# Designing a minibinder against a class I methyltransferase

An aspartate stands out on a strand of this target, its negative charge lying beside a stretch of hydrophobic side chains. The protein is a class I SAM-dependent methyltransferase from Planctomycetota, and the binder is a 91-residue miniprotein.

Target: MSDLPTSVLKRVLEVEPMDTEQEVVEYDAMDHETPKAAFIERLRQLGAPGNEQGRMLDIATGPGHIPLQLCDAFGSISVVGIDLAPKMIAMANRRLAESPHTGRIDFVLGDAKKMPFADASFDTVFSNTSLHHLPEPRPMLAEAWRVLKSGGVLLIRDLYRPADEATLEKIVAEQTTGSTAFQRKMFADSLRAALTPDELLYLAREVGMTNIEVVIDTDRHMSLQSVV

Starting binder: MLSRRERVLRFLERMRSARTADDRRRIYQEFIDELFFDDDFFDDDDDDDDDDDDDDYELIILFSYYYYYIVYDDDDDDELSRLLAALLALR

Here is the predicted structure of the unmutated complex.
């Protein structure tokens, strides 16, 4: 129960969301391949796609890298990606148009706190490095749970808030070698805005999730996931 | 130059007239592209009052959800009717 990392830092919410062309381009230029491969492997370990022609939802899909990689990895699945940022959806659609997966993925501009999807309509629901952007994460967690089929696969992975200022500074220095000053600030701000593992577990249970756990993936990543 | 509202309503007209899912996806992509390439889409010339930005954002999301329902989940005729009524009330 209390094996999860803790923090003496108070949560500091991010200032306004990413909304300029430069911010979107710099975000998209960051290395997404290595972290996404680990994320997809975790989905497989949890039993995705579950159904061979399973329907998957990517909440806060961003520029759409994970849905495309999932369609490479799983032959018959379909994916819906939802994101609130029009520039992210536009970039995702451009990437999709250049891929072999145009009939398998749809990107929807929408709000994760109130999604247009029916209850229990997805075999797999996932989100990667997005939860910390929400000042109030409970509505998104509740919607993720609502749209997931009973016995389906859940994976919500995010940064977690470092134990103290020294740990945060060490992680930022290590993970942003060669990054722009803008990218370094974005990463540091993300760490300060992240939940702790105990906070995430508490909120997940509060919105009614069952048969779930929070696990630690790296020195800075945690996963809220369904129990296999 | 059409107003932001008029552009969304023209996309709605095109979406309602489309005959195939592929045409609807194409229309939706054009709508998203227009949002991306129009730097003033959210903040046209209303610098004195930010309440209009919330209404325009709501309009954009309503159209996006209408697209999803008409393409993927048209079993819920009541929800489609509600979304269409909300979109048309913006006239």
């Amino acid at each position: 129960m209390s094996d999860l990392p803790t923090s003496v830092l108070k949560r500091v919410l991010e200032v306004e969301p990413m909304d300029t062309e430069q911010e979107v381009v710099e975000y998209d230029a960051m290395d997404h391949e290595t972290p996404k491969a680990a994320f997809i492997e975790r989905l497989r370990q949890l039993g995705a796609p579950g159904n061979e022609q399973g329907r998957m939802l990517d909440i806060a899909t961003g520029p759409g890298h994970i849905p495309l990689q999932l369609c490479d990895a799983f032959g018959s699945i379909s994916v819906v990606g939802i994101d609130l940022a029009p520039k992210m959806i536009a970039m995702a659609n451009r990437r999709l148009a250049e891929s072999p997966h145009t009939g398998r993925i749809d990107f929807v501009l929408g709000d994760a706190k109130k999604m247009p999807f029916a209850d229990a309509s997805f075999d797999t629901v996932f989100s990667n490095t997005s939860l910390h952007h929400l000042p109030e994460p409970r509505p998104m967690l509740a919607e993720a749970w609502r749209v997931l089929k009973s016995g389906g696969v859940l994976l919500i992975r995010d940064l977690y808030r470092p134990a103290d200022e020294a740990t945060l500074e060490k992680i930022v220095a290590e993970q942003t070698t060669g990054s722009t000053a803008f990218q370094r600030k974005m990463f540091a701000d993300s760490l300060r805005a992240a939940l702790t593992p105990d906070e995430l577990l508490y909120l997940a249970r509060e919105v009614g999730m069952t048969n779930i756990e929070v696990v630690i993936d790296t020195d800075r990543h945690m996963s809220l996931q369904s129990v296999v | 130059m059409l107003s932001r509202r008029e552009r969304v309503l023209r996309f709605l007209e095109r979406m309602r007239s489309a005959r195939t899912a592929d045409d609807r996806r194409r229309i939706y992509q054009e709508f998203i592209d227009e949002l991306f390439f129009d730097d003033d889409f959210f903040d046209d010339d209303d610098d004195d009052d930010d309440d209009d930005d919330d209404d325009d954002y709501e309009l954009i999301i309503l159209f996006s959800y209408y697209y999803y329902y008409i393409v993927y989940d048209d079993d819920d005729d009541d929800e489609l009717s509600r979304l269409l009524a909300a979109l048309l009330a913006l006239r």

All structures here are predicted, and every change in binding is a model's estimate rather than a measurement.

The aspartate is the target's Asp106, and its strand continues through Val108 and Leu109 into a loop running past Gly110 to Phe117. On the other side lies a helix bearing Pro86, Ile89, Ala90 and Asn93. The binder's second helix meets this helix and the strand, while its tyrosine-rich third helix covers the strand and loop.

Each step makes substitutions in the reference, the best binder so far, and is compared with it.

## Step 1: Q29H + F37L

Q29H + F37L is predicted to strengthen binding. On the binder's second helix, His29 still rests against the target's Asn93 but lacks the glutamine's hydrogen bond, and Leu37 gives up the phenylalanine's faint contact with Arg94. The target's Asp106 trades its salt bridge with binder Arg25 for a hydrogen bond and packing with Tyr67. These exchanges do not clearly explain the gain. Both substitutions enter the reference.

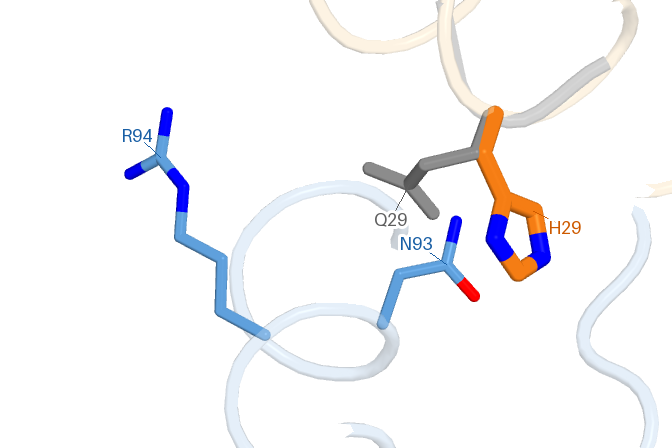
Q29H near the target's Asn93 and Arg94, with the old side chain in gray, the new one in orange and target residues in blue. These views use one predicted model apiece and draw its polar contacts as dashes; the description keeps to bonds found in a majority of the models.

## Step 2: H29R + D33V + Y69L

H29R + D33V + Y69L ranks better. Binder Arg29 reaches away from Asn93 to hydrogen-bond with the target backbone at Thr102 and Ile105 and form a salt bridge with Asp106. Binder Arg25 regains its own bridge, and Tyr28 settles against the target's Val108. Val33 has no stable partner, and Leu69 loses the tyrosine's backbone hydrogen bond to the target's Pro116. A long, positive side chain plausibly suits the carbonyls and carboxylate here, although its contribution is not isolated. All three are carried forward.

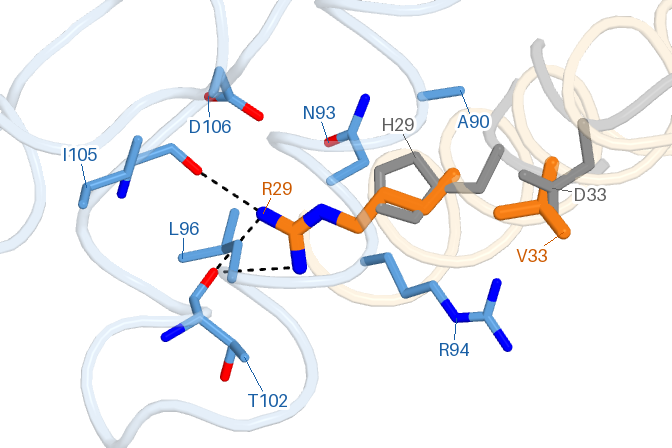
H29R and D33V with target residues including Asn93, Thr102, Ile105 and Asp106.

## Step 3: I32F + Y72N + D74I

I32F + Y72N + D74I is predicted to bind much worse. Binder Phe32 extends the isoleucine's contacts with Ile89 and Ala90 to the target's Pro86 and Leu109, but the binder shifts and its Tyr28 leaves the strand. Asn72 loses the tyrosine's hold on the target's Arg55 and Asp106, while Ile74 finds no partner. Added bulk at one position evidently need not improve the overall fit. The reference stands.

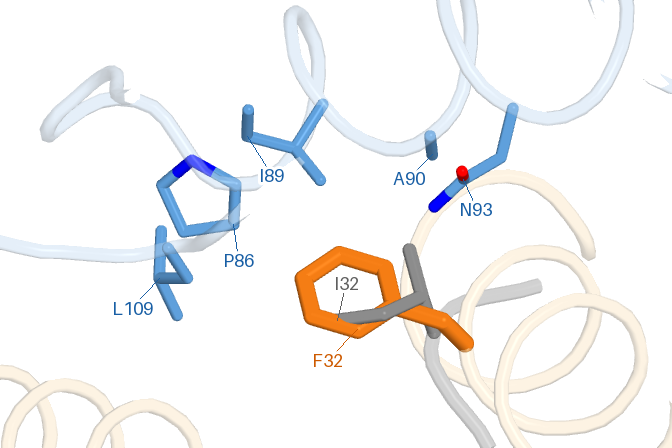
I32F with the target's Pro86, Ile89, Ala90, Asn93 and Leu109.

## Step 4: L37E + Y57W + Y72D

L37E + Y57W + Y72D is predicted to be strongly deleterious and is discarded. No reliable complex emerges, so only the old contacts can guide us. In the reference, binder Leu37 touches Ala90, Tyr57 lies against Leu84, Pro86 and Leu109, and Tyr72 hydrogen-bonds to Asp106. An aspartate at 72 could repel that carboxylate, and tryptophan may be too large at 57.

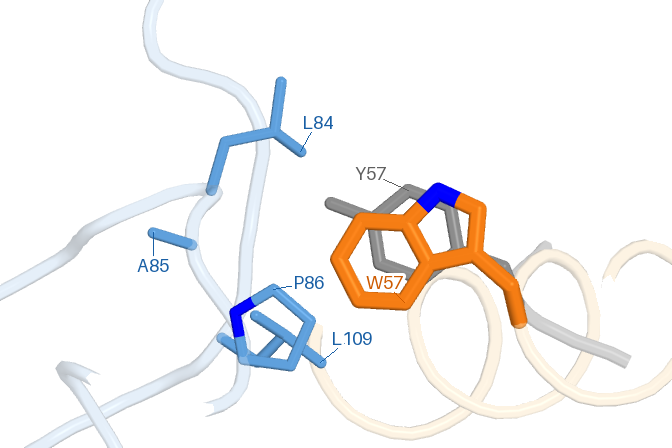
Y57W beside the target's Leu84, Ala85, Pro86 and Leu109.

## Step 5: Y57F + Y72I + D74Q

Y57F + Y72I + D74Q underperforms in silico. Binder Phe57 touches only Pro86 and, lacking a hydroxyl, makes no hydrogen bond to the target's Leu84 backbone. Ile72 still meets Asp106 but cannot hydrogen-bond to it, Gln74 is unengaged, and binder Tyr28 loses its strand contacts. Either missing hydroxyl could matter, and this step cannot separate them. Nothing is kept.

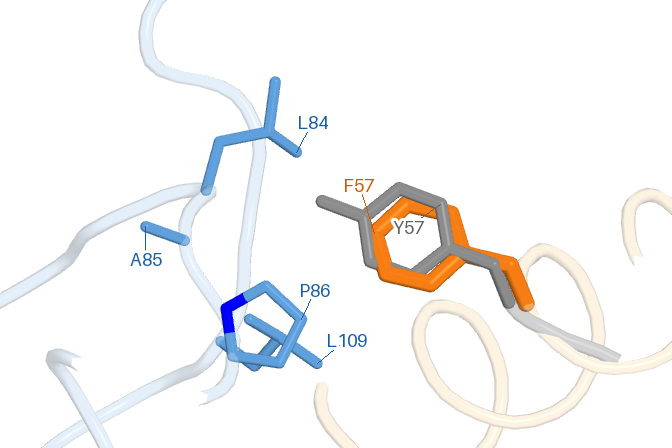
Y57F with the target's Leu84, Ala85, Pro86 and Leu109.

## Step 6: F42Y + Y68M

F42Y + Y68M is predicted to weaken binding sharply. In a binder loop, Tyr42 loses the phenylalanine's contact with the target's Pro86. On the third helix, Met68 keeps Val80 and Phe117 as partners and adds Val108, but loses Pro116 and the hydrogen bond to Arg55. Methionine supplies nonpolar surface without a hydroxyl, and this patch may need both. The reference is unchanged.

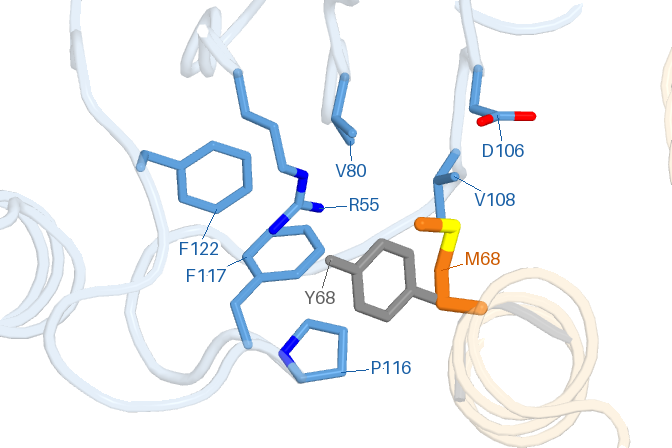
Y68M among target residues including Arg55, Val80, Val108, Pro116 and Phe117.

## Step 7: L37K + Y65I

L37K + Y65I ranks far worse and is dropped. The model cannot place this binder with confidence. In the reference, Tyr65 lies along the target's Gly110, Lys114, Met115 and Pro116, hydrogen-bonding to the backbone of Asp111 and Lys114. Isoleucine has neither that reach nor a polar tip. Lys37 also puts a charge where leucine met the target's Ala90, so either substitution could contribute.

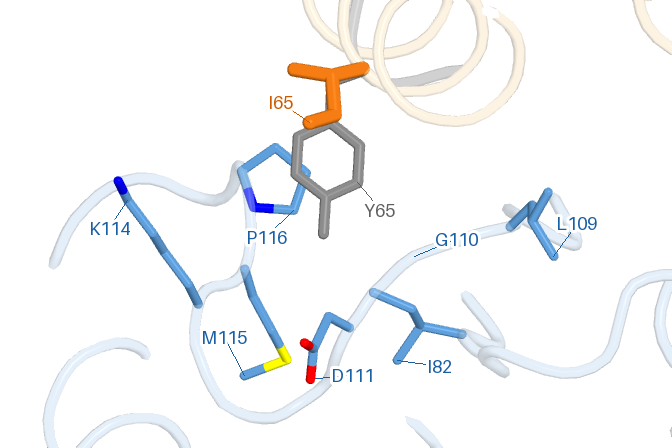
Y65I beside the target's Ile82 and the stretch through Leu109, Gly110, Asp111, Lys114, Met115 and Pro116.

## Step 8: Y28H + L37A + Y57H

Y28H + L37A + Y57H underperforms by a wide margin in silico. Binder His28 only grazes the target's Phe107, whereas tyrosine lay against Val108 and hydrogen-bonded to the Leu109 backbone. Ala37 no longer reaches Ala90. His57 preserves the backbone bond to Leu84 and most of the old packing, which points suspicion toward the shortened side chains at 28 and 37. None is retained.

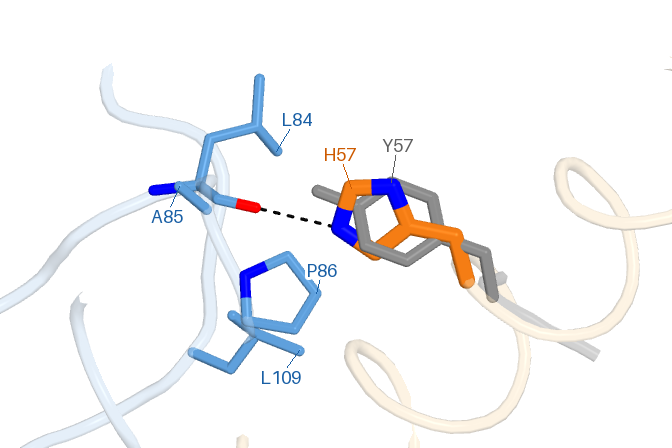
Y57H near the target's Leu84, Ala85, Pro86 and Leu109.

## Step 9: D39E + I61L + S64D

D39E + I61L + S64D is predicted to bind far worse and is set aside. The variant has no dependable docked arrangement. In the reference, binder Ile61 and Ser64 both sit against the target's Leu109, while Asp39 has no lasting target contact. Pressing a carboxylate against leucine is probably costly, though the altered branching at 61 may also disturb the fit.

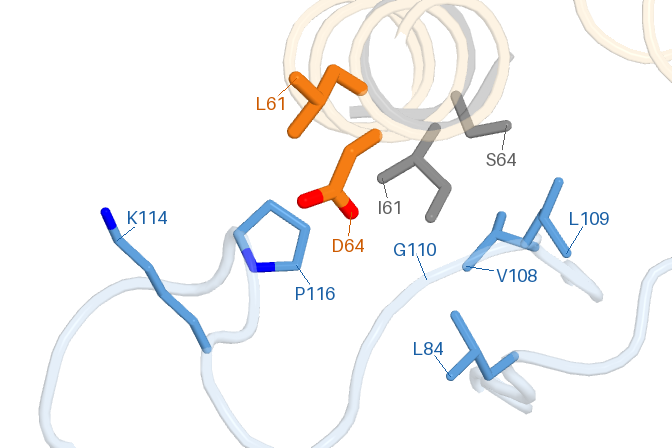
S64D and I61L with target residues including Leu84, Val108, Leu109 and Gly110.

## Step 10: R25H + Y67R

R25H + Y67R is predicted to be highly deleterious. Its position on the target is uncertain. Both original binder residues engage Asp106, Arg25 by a salt bridge and Tyr67 by a hydrogen bond, and the tyrosine also covers the target's Val108. Histidine is shorter than arginine and mostly uncharged. The new arginine at 67 does not compensate, suggesting that placement matters as well as charge. The reference stays.

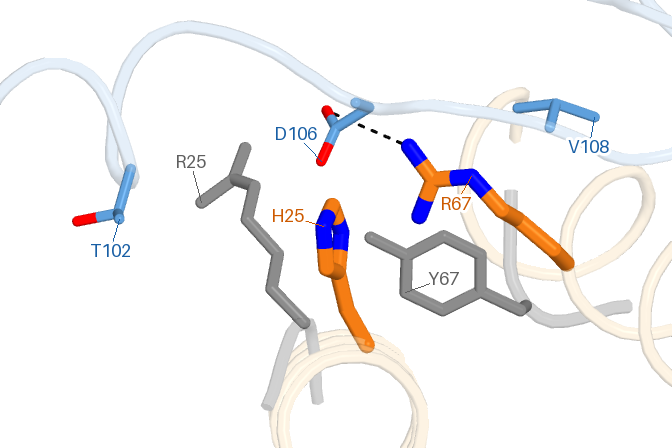
Y67R and R25H with the target's Thr102, Asp106 and Val108.

## Step 11: Y65F + Y68F

Y65F + Y68F ranks much worse. The binder moves, neither phenylalanine keeps a stable target contact, and its Arg29 loses the backbone bonds to Thr102 and Ile105. Only the hydroxyls have been removed, so aromatic rings alone appear insufficient. Hydrogen bonds from these tyrosines to the target's loop backbone and Arg55 probably help position the third helix, although their separate contributions are unknown. Both tyrosines remain.

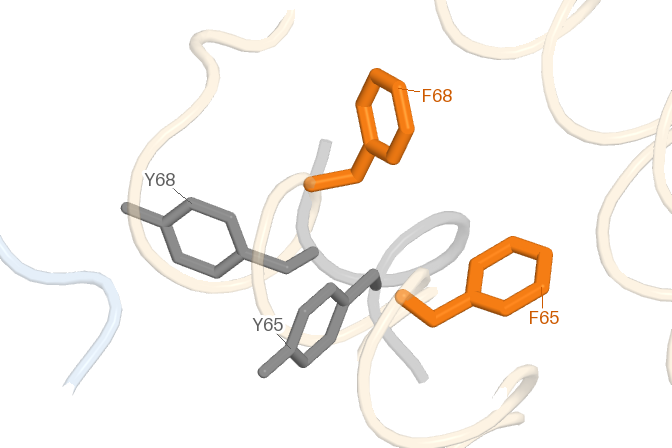
Y65F and Y68F, with the reference superimposed on the variant's pose and no target residue near enough to draw.

## Step 12: F36I + Y72F

F36I + Y72F is predicted to weaken binding greatly. Binder Ile36 touches the target's Ala90 in place of Pro86, and Phe72 keeps Arg55 but loses Asp106. The binder repositions, with its Tyr57 switching to Asp111 and its Ile61 leaving Leu109. As in the other variants at 72, the hydrogen bond to Asp106 cannot be seen, though losing the ring at 36 may matter too. Neither is adopted.

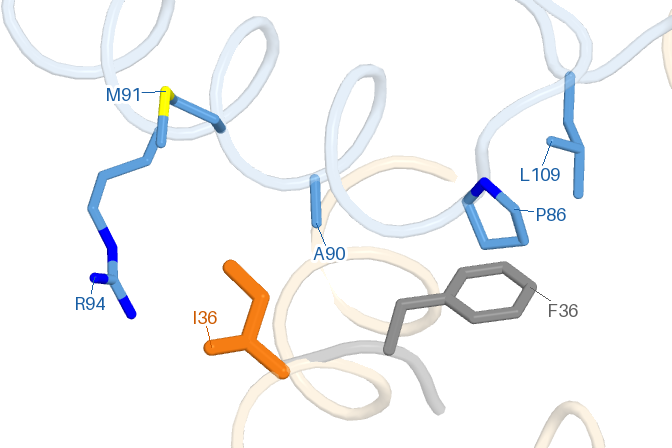
F36I with target residues including Pro86, Ala90 and Arg94.

## Step 13: D39N + F42L

D39N + F42L falls far below the reference in silico and is rejected. In the binder's loop, position 39 has no stable partner before or after, and Leu42 loses the contact with the target's Pro86. The pose changes, and binder Arg29 loses its salt bridge with Asp106. Such small local losses hardly explain the result; an effect on loop shape is possible.

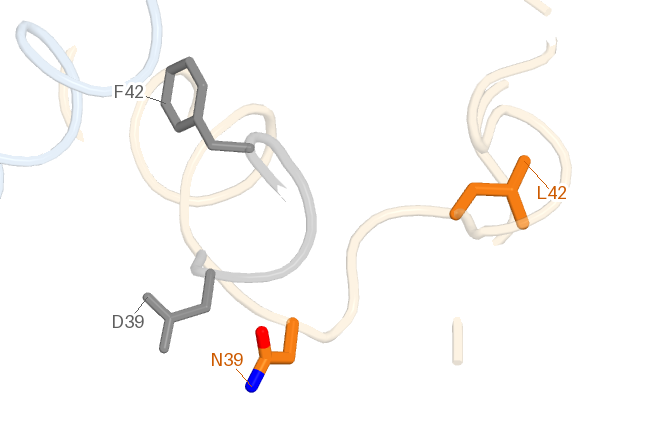
F42L and D39N, with the reference overlaid on the variant's pose and no target residue within drawing range.

## Step 14: Y57L + D74S

Y57L + D74S is predicted to bind better. Binder Leu57 only brushes the target's Pro86 and Leu109 and has no hydrogen bond to Leu84. Ser74 gives up the aspartate's marginal contacts with Pro116 and Ala118, and binder Phe42 leaves Pro86. The contacts do not explain the gain, but they show that the bond to Leu84 is dispensable in this setting. Both substitutions join the reference.

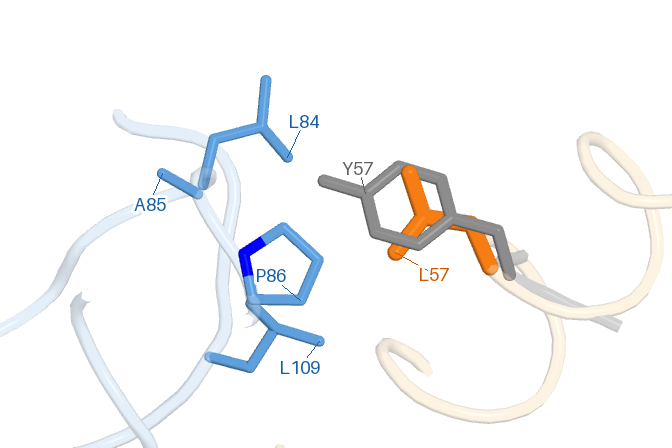
Y57L beside the target's Leu84, Ala85, Pro86 and Leu109.

## Step 15: I32L + Y65L

I32L + Y65L is predicted to be severely deleterious and is not kept. No convincing complex is found. Leu32 changes the shape of a binder side chain that fitted against the target's Ile89 and Ala90. Leu65, like isoleucine and phenylalanine before it, lacks the hydroxyl to bond with the target's loop backbone, a likely shared cause.

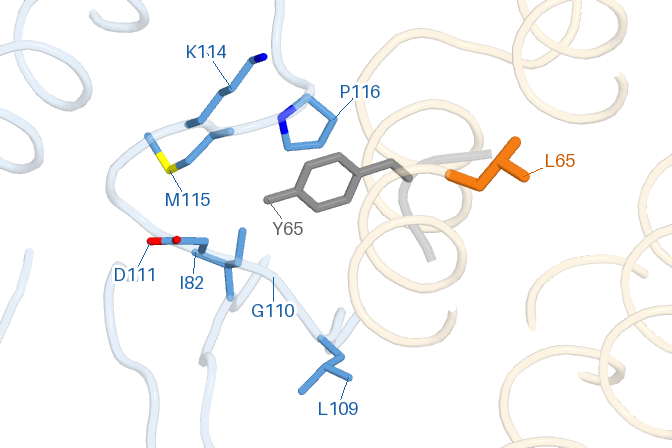
Y65L, with the variant superimposed on the reference pose, near target residues including Gly110, Asp111, Lys114 and Pro116.

## What the target asks of a binder

The best design comes from step 14 and carries Q29R + D33V + F37L + Y57L + Y69L + D74S. It ranks far better than the start, and its interface is predicted with confidence.

Final binder: MLSRRERVLRFLERMRSARTADDRRRIYREFIVELFLDDDFFDDDDDDDDDDDDDDLELIILFSYYYYLIVYDSDDDDELSRLLAALLALR

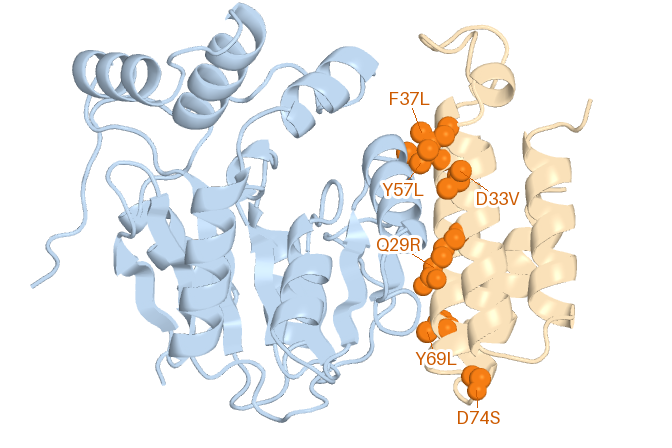
The final complex, with the target in pale blue, the binder in pale orange and side chains that differ from the start as orange spheres.

Because substitutions always came in groups, preferences at single positions are inferences. Around the target's Asp106, the predictions favor binder Arg25 for a salt bridge and Tyr67 and Tyr72 for hydrogen bonds. Arg29 reaches the nearby backbone at Thr102 and Ile105, although its own salt bridge is absent from the final model.

They also favor tyrosines that both pack and hydrogen-bond: binder Tyr28 on the strand, Tyr65 along the loop, and Tyr68 between Arg55 and Phe117. The target's helix is best met by nonpolar Ile32, Val33, Phe36 and Leu37, and its Leu109 by Ile60, Ile61 and a small Ser64. Leucine at 57 and serine at 74 are favored as a pair.

The predictions argue against removing the hydroxyls at binder positions 65, 68 and 72, shortening 25 or 28, reshaping 32, or placing charges at 37 and 64. They also favor leaving the binder's Asp39 and Phe42 alone, even though neither holds a steady target contact in the final model.